Refining a nanobody against ribosome-binding factor A

The target was ribosome-binding factor A from Oscillospiraceae, possibly a single domain of it: MASTKIERLNEDIKRELISIVSQMKDPRLDCFLTIMRVETAPDLTNAKVHISVLEGDQACEDAIKALKKGQGFIRGELSKRLHIKRSPEFTFVKDEGAAYAQKINEILRNINKNDN

The starting nanobody, numbered sequentially like the target, was: EVQLVESGGGLVQPGGSLRLSCAASGGTIGNKPTGWFRQAPGKEREFVAAINLRAGKTAYADSVKGRFTISADNSKNTAYLQMNSLKPEDTAVYYCAKDSRANDFDWGQGTLVTVSS

Backbone model:
Amino acid sequence: MASTKIERLNEDIKRELISIVSQMKDPRLDCFLTIMRVETAPDLTNAKVHISVLEGDQACEDAIKALKKGQGFIRGELSKRLHIKRSPEFTFVKDEGAAYAQKINEILRNINKNDN
Amino acid sequence: EVQLVESGGGLVQPGGSLRLSCAASGGTIGNKPTGWFRQAPGKEREFVAAINLRAGKTAYADSVKGRFTISADNSKNTAYLQMNSLKPEDTAVYYCAKDSRANDFDWGQGTLVTVSS
């Protein structure tokens, strides 16, 4: 069984978005932000990006506004890194499906203290 | 890589106060948010407070607003959590965290706070 091209693209986009967002200077992105998942439309024109911010809903909404403002930069960087002609248009939304524990556990699993 | 060491935990009576410290090394706390989280036995780790010195902003969980105050001292590269009016429900291991990049934060080892008669 092979992964779909869309599933692979979603993981590639997520990885690159994590890096791109971490380099952005907007103060509203100076928060405990996690990109939970990326859902790209089959025609590759649009993608939904699910965001979690541990500080709470207001900080999350502020981060989403910053990401929307920076969409041109994000799409430009993504096209370069993934070697694609045109990045999807991103819709950044608050993640509604993950329990708070799941958000924390994802962060903890990413801690690299030479054990994980 | 920033290393974080929490201290100041202990046993305290309900209504009492404690001050937690989070000393950072290998990097500065002033360039990215620093936060406190806690985990009670058998429960999920939850957000407590965060400070962003560059933006001049703080955030608190609803359960601690008005009782806890987060602060930071750049000269000592240390963040603090002043905990007043402590309740038994505040009993937990308290963890300091520092934002380094999306999806990937630095964590301390934790300090135990027990609020009991």

All structures and binding effects described here were computed, and none were measured.

When D99R was introduced in CDR3, the predicted complex became much tighter. The binder's D99 had only rested against target F32. Arginine kept that contact, hydrogen-bonded to the backbone of target L29 and C31, and formed a salt bridge with target D30. Nearby, the binder's P33 and A50 picked up packing on the same loop, and its R54 reached the backbone of target K25. The gain probably came from replacing a short acid, poorly suited to the neighborhood of D30, with a long side chain that could lie along the loop. This design became the incumbent.

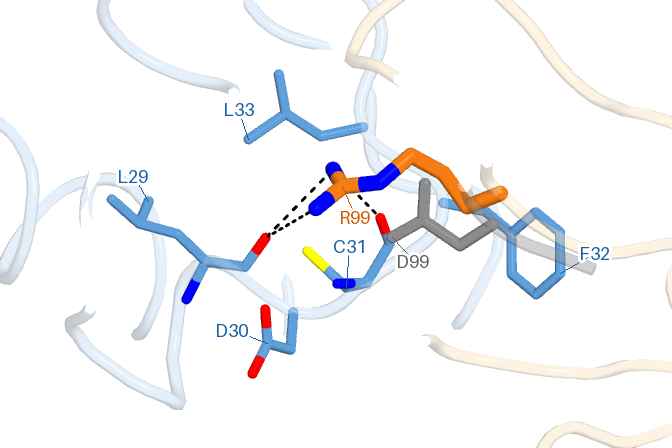
D99R beside target L29, D30, C31, F32 and L33, with the old side chain in gray, the new one in orange and the target residues in blue. In every panel, a dashed line is a polar contact in that particular model; the text counts only contacts that most of the models share.

The next step was R99E, and predicted affinity worsened. Glutamate still packed on target F32, but the backbone hydrogen bonds and the salt bridge disappeared, as did the bond from the binder's R54 to target K25. A carboxylate cannot donate to backbone carbonyls and would likely be repelled by target D30. R99 stayed.

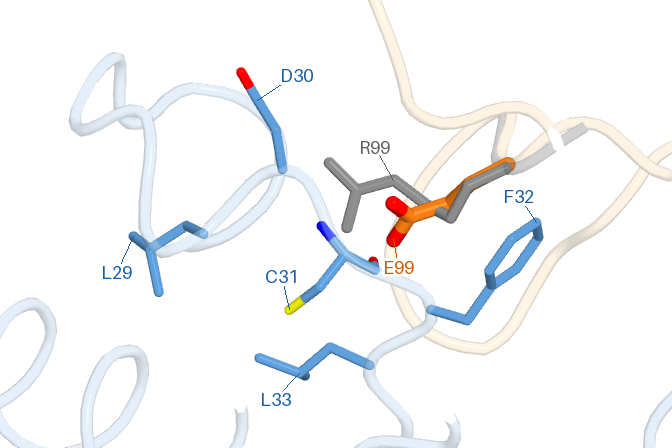
R99E with target residues L29 through L33.

Together, A50V in CDR2 and N103V in CDR3 were a strongly affinity-reducing change in the model, which no longer placed the binder with confidence. In the incumbent, A50 sat against target F32 and E55. The binder's N103 packed on target I18, T34 and I35, paired backbone to backbone with L33, and hydrogen-bonded to the backbone of I35. Valine has no polar group for that last bond and might also have crowded position 50, but the two effects could not be separated. Both edits were dropped.

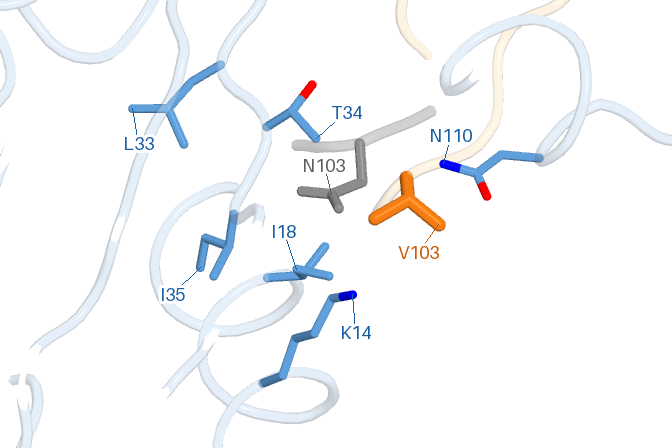
N103V among target K14, I18, L33, T34, I35 and N110.

With R101Y and A102Y in CDR3, the predicted interaction was badly undermined. The binder's R101 had leaned on target S22, while A102 packed on target I18 and hydrogen-bonded to S22 through its backbone. The variant had no reliable pose, so there were no new contacts to read. Two adjacent aromatic rings may have been too much to fit against this helix. The incumbent was kept.

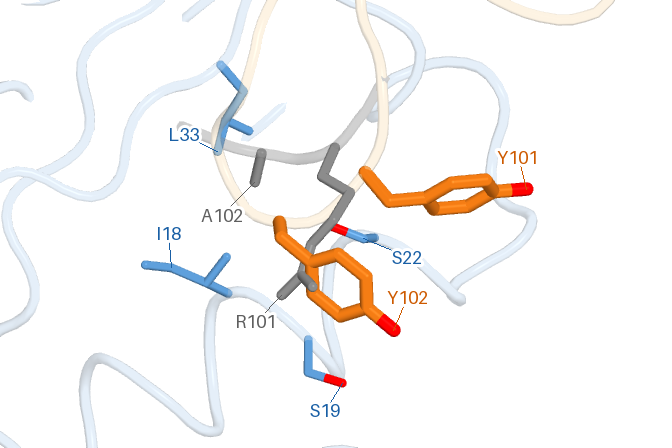
A102Y and R101Y near target I18, S19, S22 and L33, with the variant laid onto the earlier design's pose.

One would expect the next variant, R54S with F105W, to bind more weakly than the incumbent. In CDR2, R54 had formed a salt bridge with target D30, packed on P27 and bonded to the backbone of K25, whereas serine made no lasting contact. In CDR3, tryptophan preserved the phenylalanine's packing on target F32 and L54 and added I107. The binder's R99 also lost its salt bridge to D30, and A97 came off F32. Losing both charge pairs with D30 was a plausible cause, though the tryptophan could have contributed. Neither edit was retained.

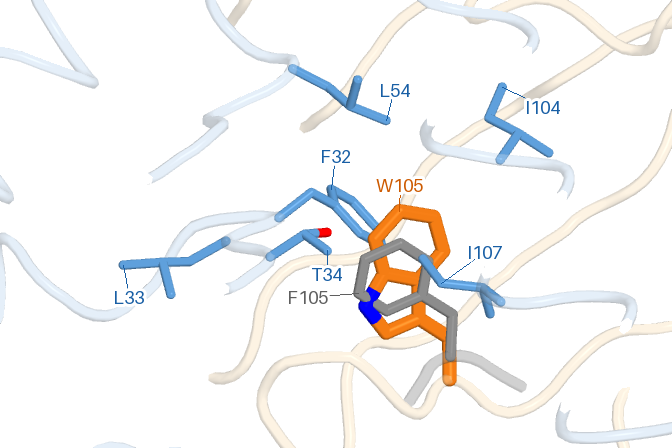
F105W with target F32, L33, T34, L54, I104 and I107.

When G35S in CDR1 was combined with R101Y, the modelled complex was far weaker, with no dependable docking arrangement. The binder's G35 had just grazed target F32, so a serine there might have intruded on the ring, and R101 had packed on target S22. Both variants containing R101Y had now lost their pose. That cast suspicion on the tyrosine, although it was never tested alone. The incumbent stood.

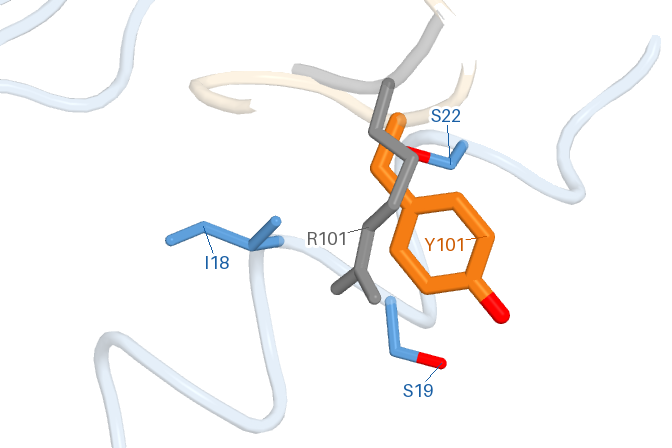
R101Y near target I18, S19 and S22.

Next came R99F, and predicted affinity was about maintained. Phenylalanine gave up the arginine's hydrogen bonds and salt bridge and packed on target C31 and F32. Meanwhile, the binder's K32 formed its own salt bridge with target D30, and F105 gained contact with target L33. The arginine's polar contacts were thus apparently replaceable. Taken with the aspartate and glutamate results, this suggested that position 99 favored a large side chain without negative charge. With no clear gain, R99 remained.

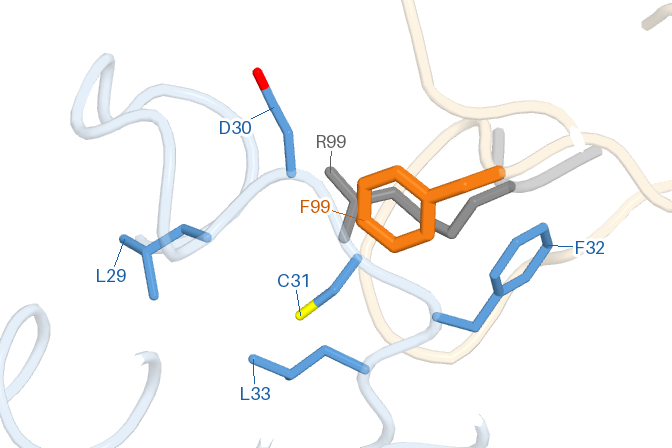
R99F against target L29, D30, C31, F32 and L33.

The pairing of K57Y in CDR2 with D104H in CDR3 was computed to be affinity-enhancing. The binder's K57 had only brushed target D62. Tyrosine packed on target C31 and E55 and hydrogen-bonded to both E55 and the backbone of D30. At position 104, aspartate had made no steady contact, and histidine lightly touched target I18, I111 and D115. The binder's framework E44 also engaged target N105, and F105 reached I111, though a few contacts elsewhere lapsed. The tyrosine's ring and hydroxyl offered the more visible explanation, but removing an acid near target D115 may have helped too. Both edits went into the new incumbent.

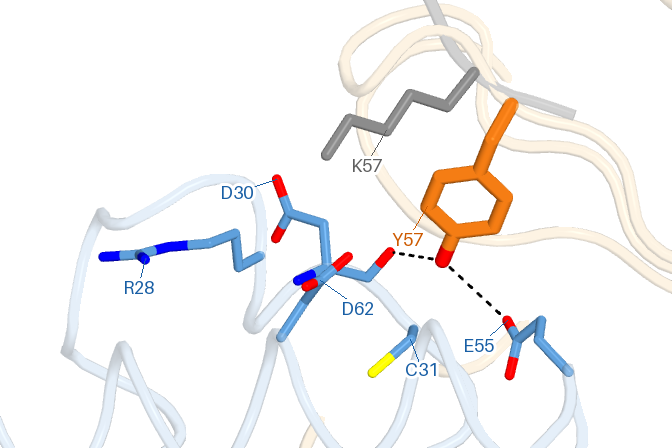
K57Y with target R28, D30, C31, E55 and D62.

Under T34F in CDR1 and A50Y in CDR2, the predicted interaction was severely weakened. Binder position 34 made only glancing contact with target F32 before and after. Y50 kept the alanine's packing on F32 and gained a bond to the backbone of target D30, but lost E55. In the framework, E44 left target N105 and F47 left target L54, while the binder's R54 came close to the like charge of target K25. The added bulk seemed to have shifted the binder at a cost that one new hydrogen bond could not repay. The pair was discarded.

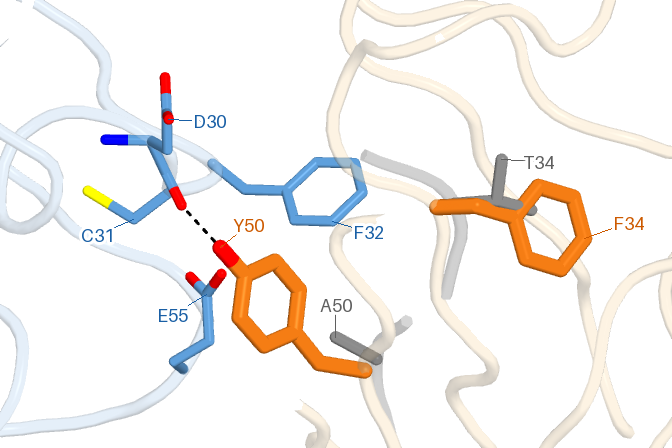
A50Y and T34F near target D30, C31, F32 and E55, with the old binder laid onto the new pose.

The F105I variant would be expected to bind about as tightly as the incumbent. Isoleucine held on to target F32 and I111 but did not reach L54, and the binder's R45 lost its packing on target L108. Hydrophobic contact appeared to matter more here than an aromatic ring as such. F105 was left in place.

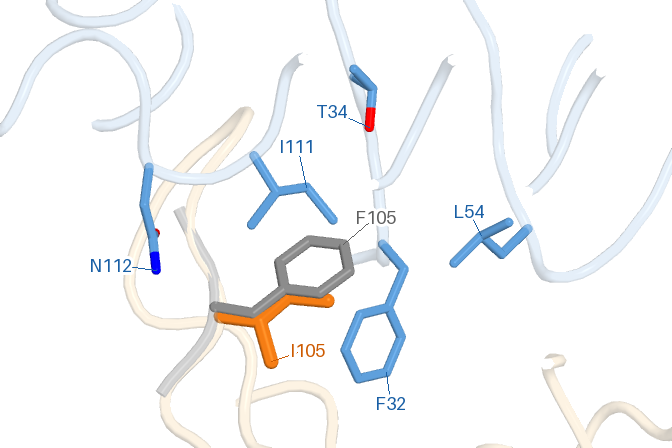
F105I among target F32, T34, L54, I111 and N112.

When P33A in CDR1 and A102V in CDR3 were introduced, the predicted complex was tighter. Proline had packed on target D30, C31 and F32. Alanine kept the latter two and made a backbone-to-backbone hydrogen bond with D30, consistent with freeing the amide NH that proline lacks. At binder position 102, alanine had packed only on target I18, whereas valine filled out against I18, V21, S22, L33 and I35, a mostly hydrophobic patch between helix and strand. Its backbone bond to S22 survived. The binder's R101 also gained a salt bridge with target D115, while Y57 let go of D30 and C31. Either edit could have helped, and both were carried forward.

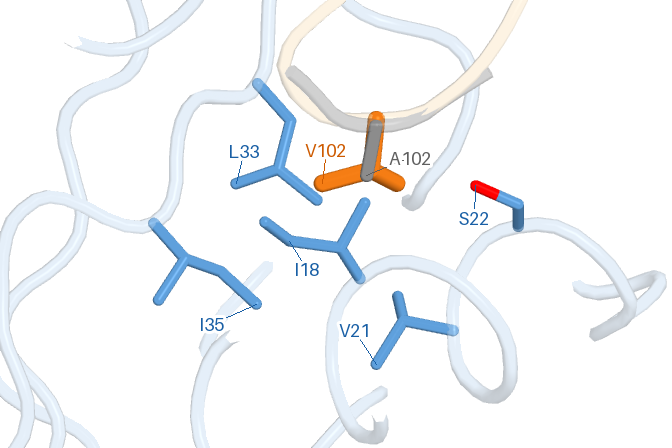
A102V against target I18, V21, S22, L33 and I35.

The following step brought A33I and V102I, and predicted affinity fell sharply. The binder's I102 touched the same target residues as valine had, so its extra carbon bought no new partner. I33 still packed on the target's D30 to F32 loop and bonded to D30, but no longer backbone to backbone. The binder's N103 lost its backbone pairing with target L33, and K32 and R99 stopped packing on D30. One or both larger side chains probably held the main chains apart. A33 and V102 stayed.

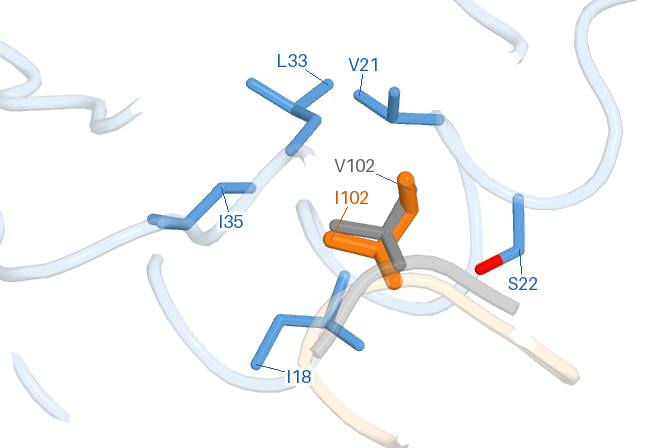
V102I with target I18, V21, S22, L33 and I35.

For the modelled complex, G35A with R99G was an affinity-reducing change. The new methyl at binder position 35 packed on target F32, but glycine at 99 surrendered the arginine's hydrogen bonds and salt bridge and scarcely met F32. The binder's F37 and A50 came off that ring too, and A33 lost its backbone bond to target D30. New contacts from the binder's F47 and Y57 did not compensate. Unlike phenylalanine, glycine offered no packing in place of the arginine, which likely explained the loss, though G35A may have shared in it. The incumbent was unchanged.

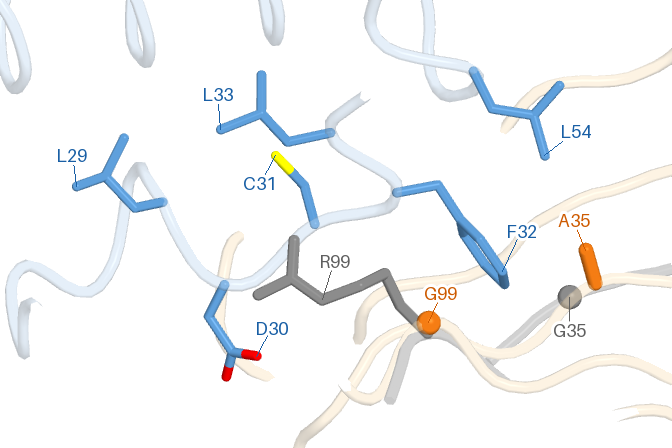
R99G and G35A near target L29 through L33 and L54.

With F105Y, the predicted interaction was essentially undisturbed. Tyrosine stayed on target F32 and traded L54 and I111 for I107, and its hydroxyl found no hydrogen-bond partner on the target. Like isoleucine, it suggested that this position tolerated different large side chains that covered F32. Phenylalanine was retained.

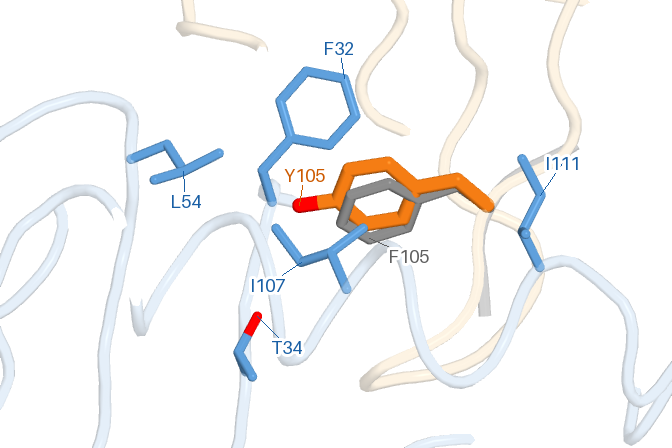
F105Y among target F32, T34, L54, I107 and I111.

One would expect the variant carrying A97D and N103Y, both in CDR3, to bind far more weakly, and no trustworthy pose emerged for it. The binder's A97 had sat at the edge of target F32, where aspartate would put a charge beside a hydrophobic ring. N103 had packed on target I18 and T34 and bonded to the backbone of L33 and I35, a snug fit that tyrosine was unlikely to reproduce. Both replacements of N103 had now coincided with loss of the pose, though each came with a second edit. These edits were set aside.

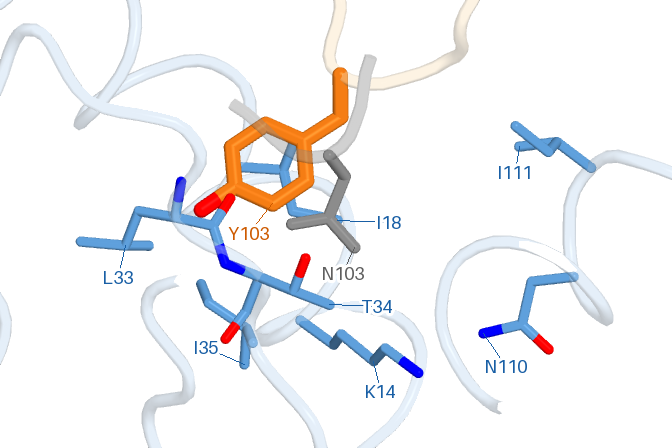
N103Y with target K14, I18, L33, T34, I35, N110 and I111.

When A33S was introduced, the predicted complex was little different. Serine preserved the backbone bond to target D30 and the packing on C31 and F32, and added a hydrogen bond to target E55. However, the binder's Y57 lost its own bond to E55 and gained one to target D62, while F37 came off F32. The changes appeared to cancel, and A33 remained.

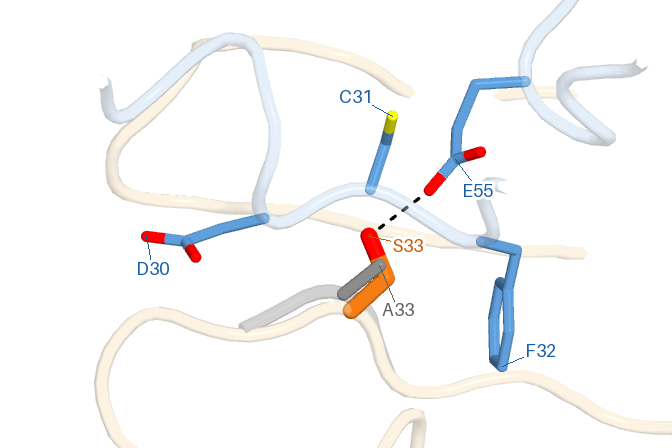
A33S beside target D30, C31, F32 and E55.

Then came A33P with R54W, and predicted affinity declined. Restoring proline to the binder kept the packing on the target loop but removed the backbone bond to D30. Tryptophan replaced the R54 salt bridge to D30 with only a faint touch, and the binder's K32 and R99 no longer packed there. Y57 recovered its contacts with target D30 and C31, apparently too little to offset this. Both edits loosened the hold on the same aspartate, so neither could be singled out, and both were dropped.

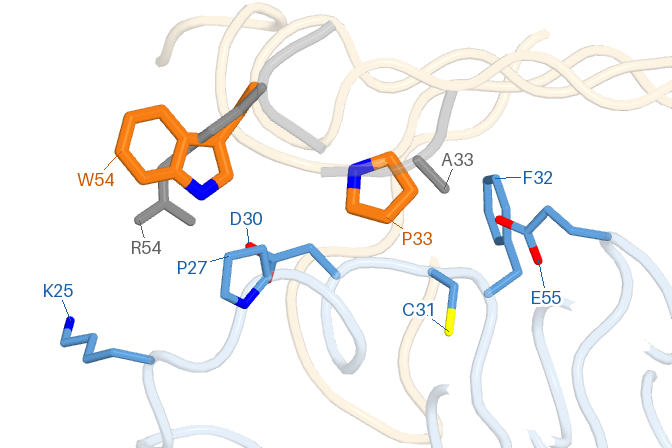
A33P and R54W near target K25, P27, D30, C31, F32 and E55.

The best design overall carried P33A, K57Y, D99R, A102V and D104H. It had a confidently modelled interface and was predicted to bind far better than the starting nanobody.

Its sequence was: EVQLVESGGGLVQPGGSLRLSCAASGGTIGNKATGWFRQAPGKEREFVAAINLRAGYTAYADSVKGRFTISADNSKNTAYLQMNSLKPEDTAVYYCAKRSRVNHFDWGQGTLVTVSS

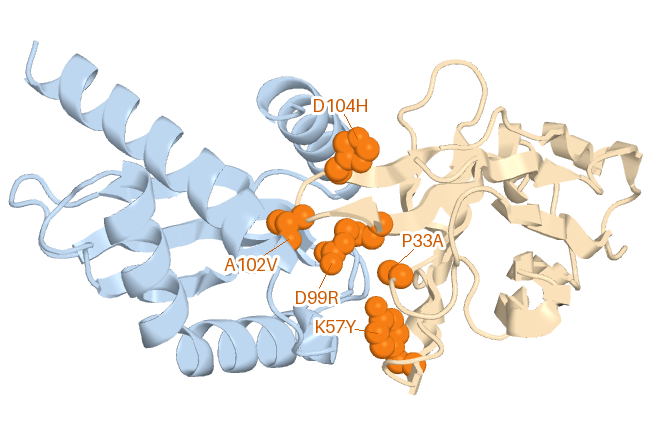
The whole final complex, with the target in pale blue, the binder in pale orange and the side chains that differ from the start as orange spheres.

The predictions favored a binder built around the target's loop from L29 to F32. Target D30 was best served by a large, non-acidic residue at binder position 99, either arginine or phenylalanine, with arginine kept at 54 and alanine or serine at 33 leaving the backbone free to bond. Target F32 was enclosed by the binder's F37, a small A50 and a large side chain at 105, where phenylalanine, isoleucine and tyrosine were comparable. The favored designs also set the binder's Y57 against target E55, fitted V102 into the patch around target I18, V21, L33 and I35, and kept N103 bonded to the backbone of the adjoining strand. At the rim, the binder's R101 and H104 met target D115.

The predictions argued most directly against an acid at binder position 99. With less certainty, because the edits came in pairs, they disfavored glycine there, losing R54, R101 or N103, proline or isoleucine at 33, a charge at 97, added bulk at 34, 35 or 50, and anything larger than valine at 102. On this target, added packing seemed to pay only when it left the close backbone contacts intact.